Student: How can a nanobody grip a site that mixes greasy side chains, an acidic group and the polar backbone of a strand?

Tutor: It has to cover the greasy parts while replacing the hydrogen bonds that polar groups lose with water. That is the problem on this piece of Synaptopodin 2-like protein. Every structure and outcome here is a prediction, with no measured affinity behind it.

Student: The target sequence is MGIGDYVCVTIGGGAPWGFRLQGGKEHKQPLQVTKVRKKSKACRAGLCEGDELISINSKPCSELTHSEAMQLIDGSSETLQILIKR

The starting nanobody, our first template, is EVQLLESGGGLVQAGDSLRLSCAASGRTSSILTMGWFRQAPGKEREFVAAIILVVNRIYYADSVKGRFTISRDNAKNTVYLQMNSLKPEDTAIYYCAALLPGPSIKLGEAGSYDYWGQGTQVTVSS

Numbering runs sequentially along each chain, without an antibody scheme. Mutations are always in the binder, and the residues they touch are the target's.

Take p.Val54Asp, p.Arg57Pro, p.Tyr59Arg and p.Gly108Phe. In CDR2, Val54 rests against Ser55, Ser58 and Pro60, Arg57 hydrogen-bonds to Tyr6, and Tyr59 does too while covering Ile3, Gly4 and Tyr6. In CDR3, Gly108 grazes Ile3. Does this variant enhance predicted binding?

Tutor: No, it reduces it greatly, leaving no reliable pose. Charges replace packing side chains and proline cannot donate arginine's hydrogen bond, so several causes are plausible.

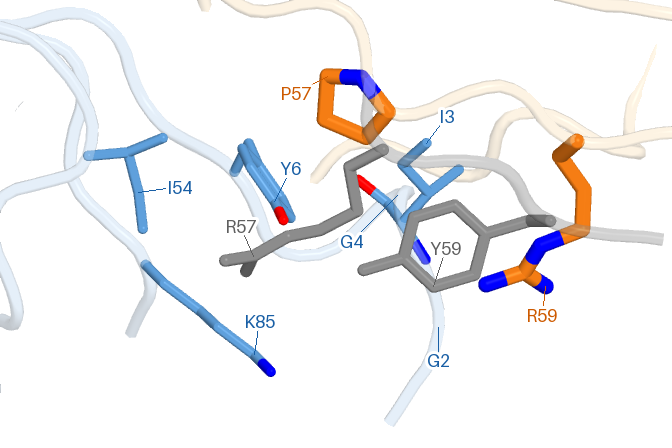
Binder p.Tyr59Arg and p.Arg57Pro near target Ile3, Gly4 and Tyr6, with old side chains gray, new ones orange and target residues blue. In every panel, a dashed line is a polar contact in that particular model; some don't hold up in repeat predictions, and the text doesn't count them.

Student: Next come p.Ile52Arg, p.Tyr59Glu, p.Pro101Val and p.Pro103Glu. Ile52 and Tyr59 both lean on Tyr6, Pro101 on Cys8, and Pro103 brushes Val7 and Cys8. Do these render the binder less effective?

Tutor: Yes, far less in the prediction, with no dependable placement. Putting charges against the target's Tyr6 ring may be costly.

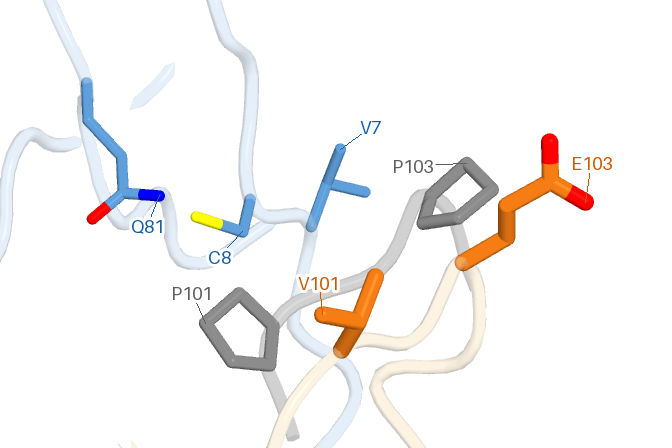
Binder p.Pro103Glu and p.Pro101Val, overlaid on the template's pose, by target Val7, Cys8 and Gln81.

Student: Binder Val55 sits against target Ile54 and Pro60, and Gly108 skims Ile3. Do p.Val55Ser and p.Gly108Arg disrupt association?

Tutor: Yes, predicted association is severely disrupted, and the pose becomes uncertain. Serine offers little to a greasy patch, and arginine brings charge near target Ile3; either could be responsible.

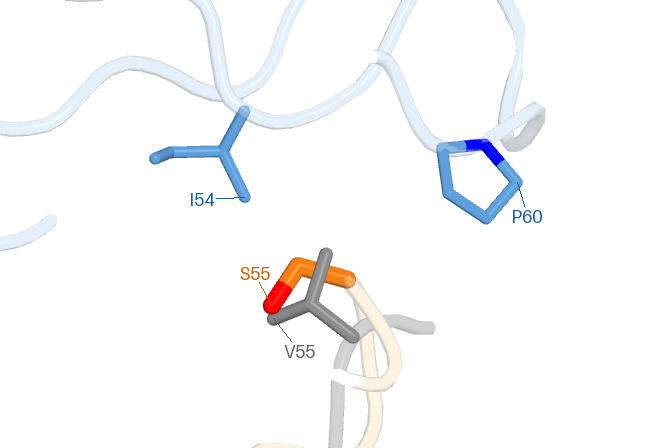
Binder p.Val55Ser beside target Ile54 and Pro60.

Student: Say whether p.Val55Arg, p.Tyr59Arg, p.Pro103Trp and p.Gly108Trp raise binding. The old residues span the site, from Pro60 through Cys8 and Tyr6 to Ile3.

Tutor: They don't; they lower predicted binding sharply, and no convincing complex forms. Arginines replace packing residues again, and the tryptophans may crowd the interface.

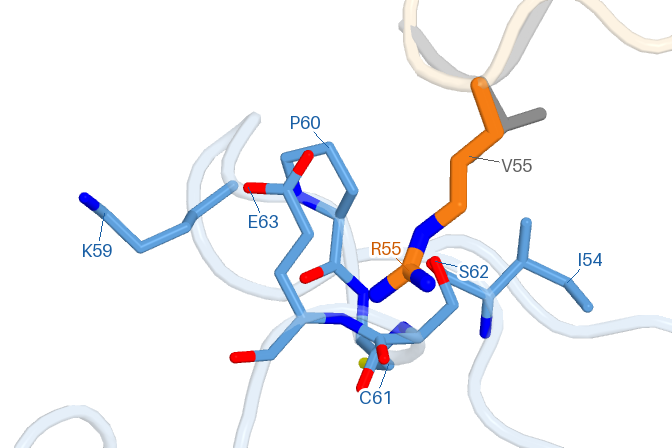
Binder p.Val55Arg, overlaid on the template's pose, near target Ile54, Lys59 and Pro60.

Student: Consider p.Met34Val, p.Ile52Leu, p.Val54Ile and p.Gly108Leu. Met34 in CDR1 has no lasting contact, Ile52 meets Tyr6, Val54 meets Ser55, Ser58 and Pro60, and Gly108 grazes Ile3. Is binding enhanced?

Tutor: Yes, predicted binding is enhanced, and this becomes the template. Leu52 reaches Leu83 as well as Tyr6, binder Ile54 packs only on Pro60, Leu108 brushes Ile3 and Gly4, and Val34 stays clear. Binder Phe47 loses its packing on Ile3, and Ile105 on Val7. The hydrophobic surfaces may fit better overall, but no single mutation can take credit.

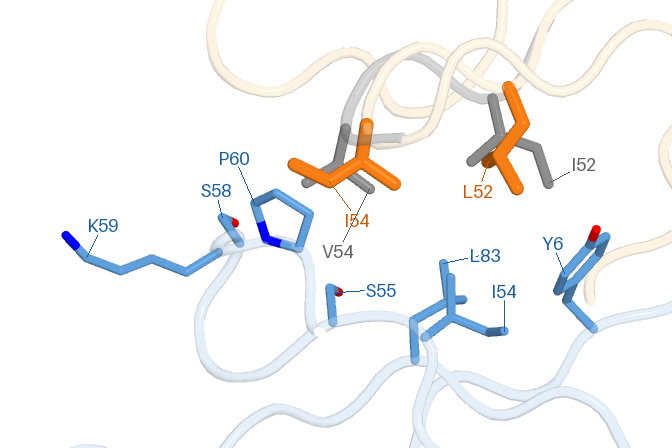
Binder p.Val54Ile and p.Ile52Leu among target Tyr6, Pro60 and Leu83.

Student: Now p.Tyr59Phe, p.Pro101Ala, p.Ser104Gly and p.Ile105Phe. Tyr59 hydrogen-bonds to Tyr6, Pro101 now lacks a steady partner, Ser104 skims Tyr6, and Ile105 both packs against Tyr6 and pairs backbones with it. Is the binder less effective?

Tutor: Yes, it is predicted to be much less effective, without a trustworthy pose. Staying nonpolar is apparently insufficient: Phe59 lacks the hydroxyl, Phe105 is bulkier, and the other mutations could loosen CDR3.

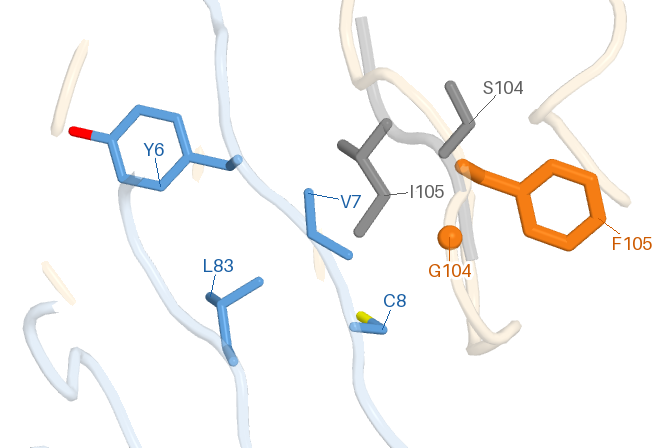
Binder p.Ile105Phe and p.Ser104Gly near target Tyr6, Val7 and Cys8.

Student: Thr33 makes no persistent contact, and Pro103 lightly touches Tyr6, Val7 and Cys8. Do p.Thr33Ser and p.Pro103Gly disrupt association?

Tutor: No, modelled association is promoted, giving a new template. Gly103 forms a backbone hydrogen bond with Cys8, binder Arg57 gains a salt bridge to target Glu52, and Ser33 stays off the target. The loop may settle better against the strand, though either mutation could contribute.

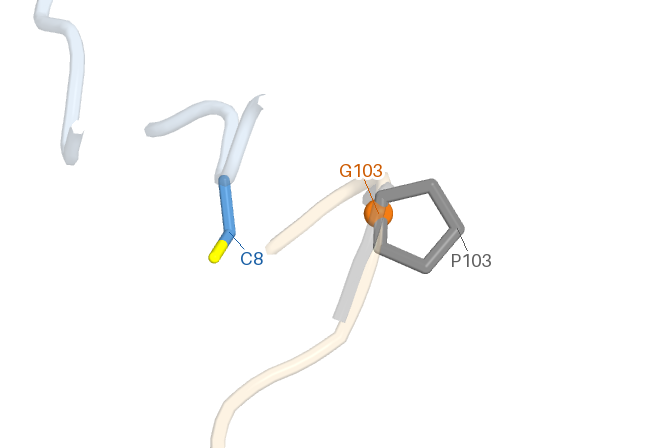
Binder p.Pro103Gly beside target Cys8.

Student: Gly102 just reaches Cys8, and Gly103 has that backbone bond. Say whether p.Gly102Arg and p.Gly103Pro raise binding.

Tutor: They do in the prediction, and both enter the template. Arg102 still only grazes Cys8, while the restored Pro103 keeps the bond, so glycine is not required for it. The contacts don't explain the gain; replacing glycines might stiffen the loop in a useful shape.

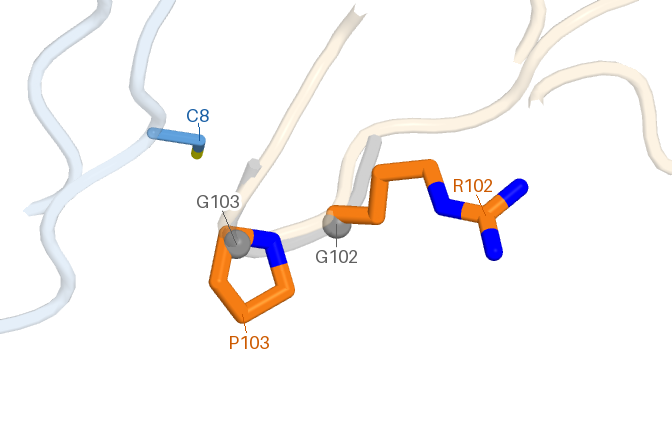
Binder p.Gly103Pro and p.Gly102Arg beside target Cys8.

Student: Arg57 hydrogen-bonds to Tyr6, and Pro103 to the Cys8 backbone. Do p.Arg57Thr and p.Pro103Ala enhance binding?

Tutor: No, predicted binding is essentially unaltered, so the template stays. Thr57 merely brushes Tyr6, suggesting that arginine's hydrogen bond is dispensable here. Ala103 keeps the Cys8 bond, as befits a main-chain interaction.

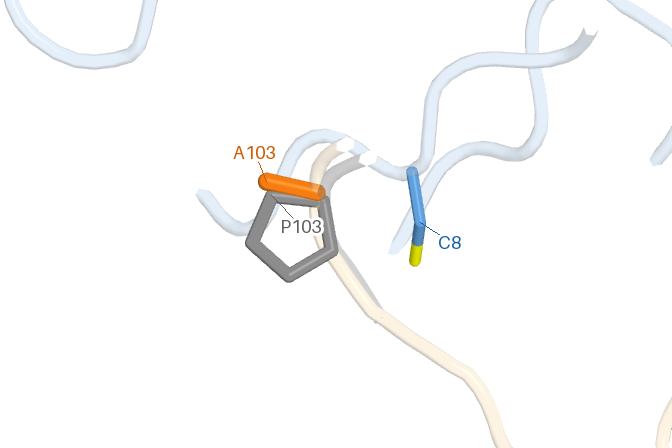
Binder p.Pro103Ala next to target Cys8.

Student: Leu52 lies against Tyr6 and Leu83, and Ser104 skims Tyr6. Do p.Leu52Ile and p.Ser104Asn make the binder less effective?

Tutor: No, it is predicted to be about equally effective, and neither is kept. Ile52 holds Tyr6 but loses Leu83, Asn104 skims Tyr6, and binder Val55 takes over Pro60 from binder Ile54. Either aliphatic isomer seems adequate at 52.

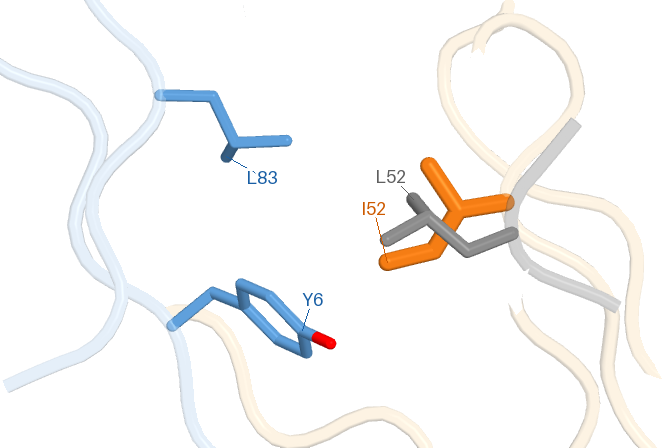
Binder p.Leu52Ile with target Tyr6 and Leu83.

Student: With Leu52 again on Tyr6 and Leu83, and Arg57 bonded to Tyr6, do p.Leu52Arg and p.Arg57Ser disrupt association?

Tutor: Yes, drastically in the prediction, and no credible pose remains. Since threonine is tolerated at 57, the likelier cause is Arg52, which would push a charge into a hydrophobic contact.

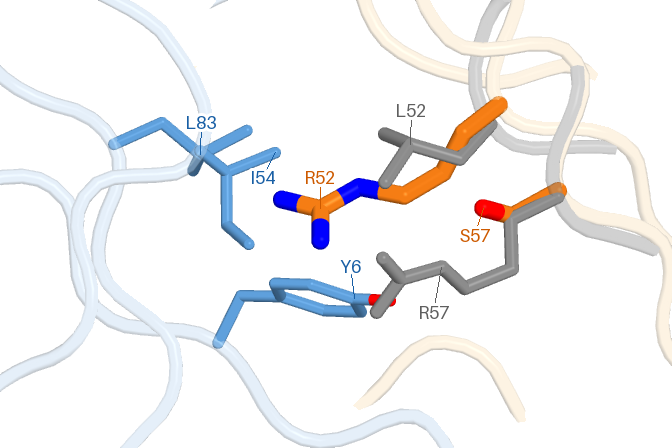
Binder p.Leu52Arg and p.Arg57Ser, overlaid on the template's pose, near target Tyr6, Ile54 and Leu83.

Student: Take p.Asn56Gly, p.Pro103Gly, p.Ser104Arg and p.Leu108Gly. Asn56 has no stable contact, Pro103 bonds to Cys8, Ser104 skims Tyr6, and Leu108 brushes Ile3 and Gly4. Say whether they raise binding.

Tutor: They don't; predicted binding falls steeply. Gly103 keeps its bond, binder Gly108 and Leu107 gain backbone bonds to Ile3, and Phe47 packs there again. But Arg104 sits close to target Arg86, and binder Lys106 trades its salt bridge with Asp5 for simple packing. Repulsion, the lost ion pair and added flexibility could outweigh the gains.

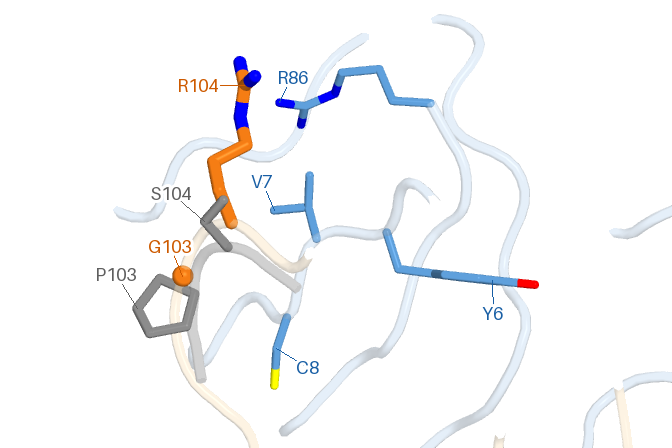
Binder p.Pro103Gly and p.Ser104Arg near target Tyr6, Cys8 and Arg86.

Student: What about p.Leu99Gly, p.Leu108Gly, p.Ala110Glu and p.Gly111Ser? Of these CDR3 residues only Leu108 keeps touching the target, lightly, at Ile3 and Gly4. Is binding enhanced?

Tutor: No, predicted binding is reduced. The same backbone bonds and Phe47 packing appear at Ile3, while the other mutated positions stay clear. Contacts don't account for the loss; removing leucines may weaken the loop's own support.

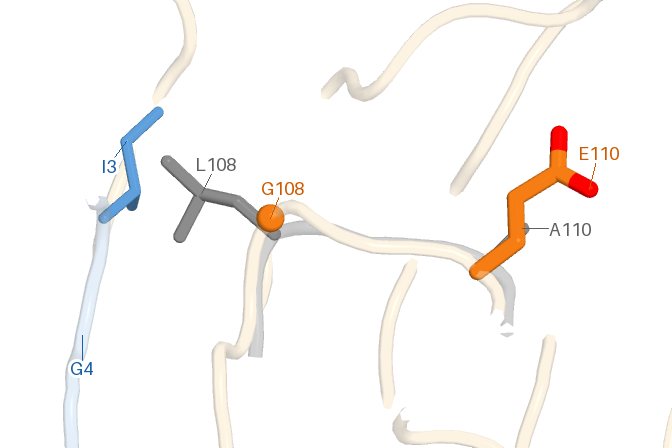
Binder p.Leu108Gly and p.Ala110Glu, shown with target Ile3 and Gly4.

Student: Val55 rests on target Ile54, and Pro101 grazes Cys8 and Gln81. Do p.Val55Tyr and p.Pro101Leu render the binder less effective?

Tutor: Yes, less effective, as modelled. Tyr55 extends from target Ile54 to Cys61 and Ser62, and Leu101 packs against Cys8 and Gln81. However, Leu52 loses Leu83 and Arg57 its bond to Tyr6. Each loss is tolerated in other variants, so they may just signal that bulk shifts the fit.

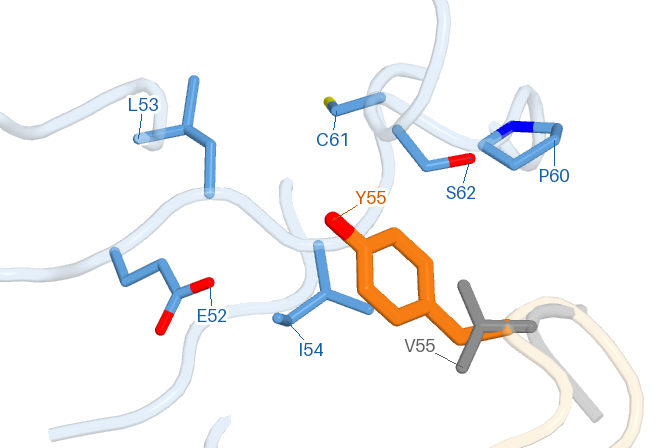
Binder p.Val55Tyr near target Ile54, Cys61 and Ser62.

Student: Tyr59 covers Ile3 and Gly4 and hydrogen-bonds to Tyr6, while Pro101 grazes Cys8 and Gln81. Do p.Tyr59Trp and p.Pro101Ile disrupt association?

Tutor: Yes, predicted association is weakened. Trp59 packs against Gly4 and Tyr6 without the hydrogen bond, Ile101 presses on Cys8 and Gln81, and binder Leu108 settles onto Ile3. The extra packing may not repay the loss of tyrosine's hydroxyl or proline's rigidity.

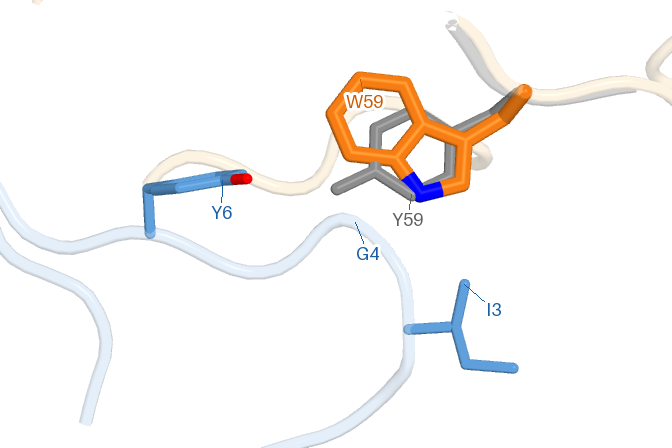
Binder p.Tyr59Trp by target Ile3, Gly4 and Tyr6.

Student: Say whether p.Leu32Tyr, p.Ile54Val, p.Arg102Leu and p.Ile105Leu raise binding. Leu32 meets Leu83, binder Ile54 meets Pro60, Arg102 skims Cys8, and Ile105 packs and pairs backbones with Tyr6.

Tutor: They don't; predicted binding drops heavily, with no well-defined pose. Valine serves at 54 in the starting design, so suspicion falls more on the others, perhaps a crowded Tyr32 or the loss of isoleucine's strand-favoring branch at 105.

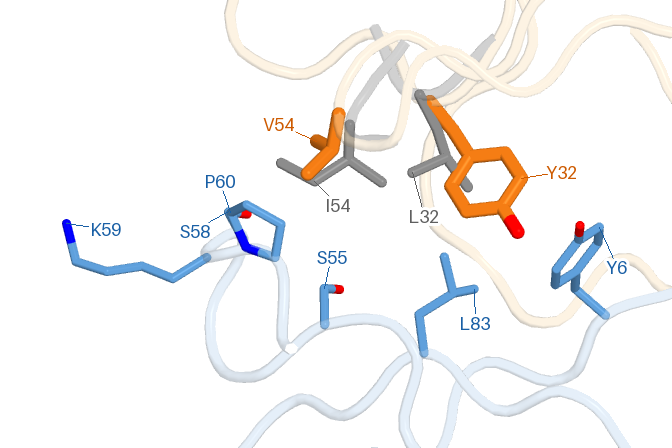
Binder p.Leu32Tyr and p.Ile54Val, overlaid on the template's pose, near target Pro60 and Leu83.

Student: Which design is best overall?

Tutor: The template carrying p.Thr33Ser, p.Met34Val, p.Ile52Leu, p.Val54Ile, p.Gly102Arg and p.Gly108Leu, with proline back at 103. It is predicted to bind far better than the start, through a confidently modelled interface.

Its sequence is EVQLLESGGGLVQAGDSLRLSCAASGRTSSILSVGWFRQAPGKEREFVAAILLIVNRIYYADSVKGRFTISRDNAKNTVYLQMNSLKPEDTAIYYCAALLPRPSIKLLEAGSYDYWGQGTQVTVSS

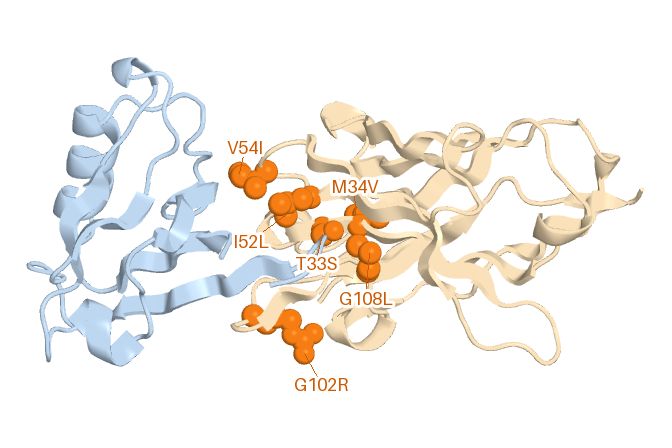
The whole final complex, target pale blue and binder pale orange, with side chains that differ from the start as orange spheres.

Student: So what does this target want from a binder?

Tutor: The predictions favor CDR3 running along the target's backbone, with residue 103 bonded to Cys8, Ile105 to Tyr6 and Leu107 to Gly4, and Lys106 pairing with Asp5. Around the target's Tyr6 ring they favor leucine or isoleucine at 52, Ile105, Leu107, and tyrosine at 59 for both ring and hydroxyl. Moderate aliphatic side chains suit the rest: binder Leu32 on target Leu83, binder Ile54 on target Pro60, and binder Val55 on target Ile54. Binder positions 57 and 103 allow some variety.

They disfavor charges at binder positions 52, 54, 55 and 59, a positive residue near target Arg86, replacing Pro101, and extra bulk or glycines that merely add contacts. Since the mutations come in groups, these preferences remain inferences.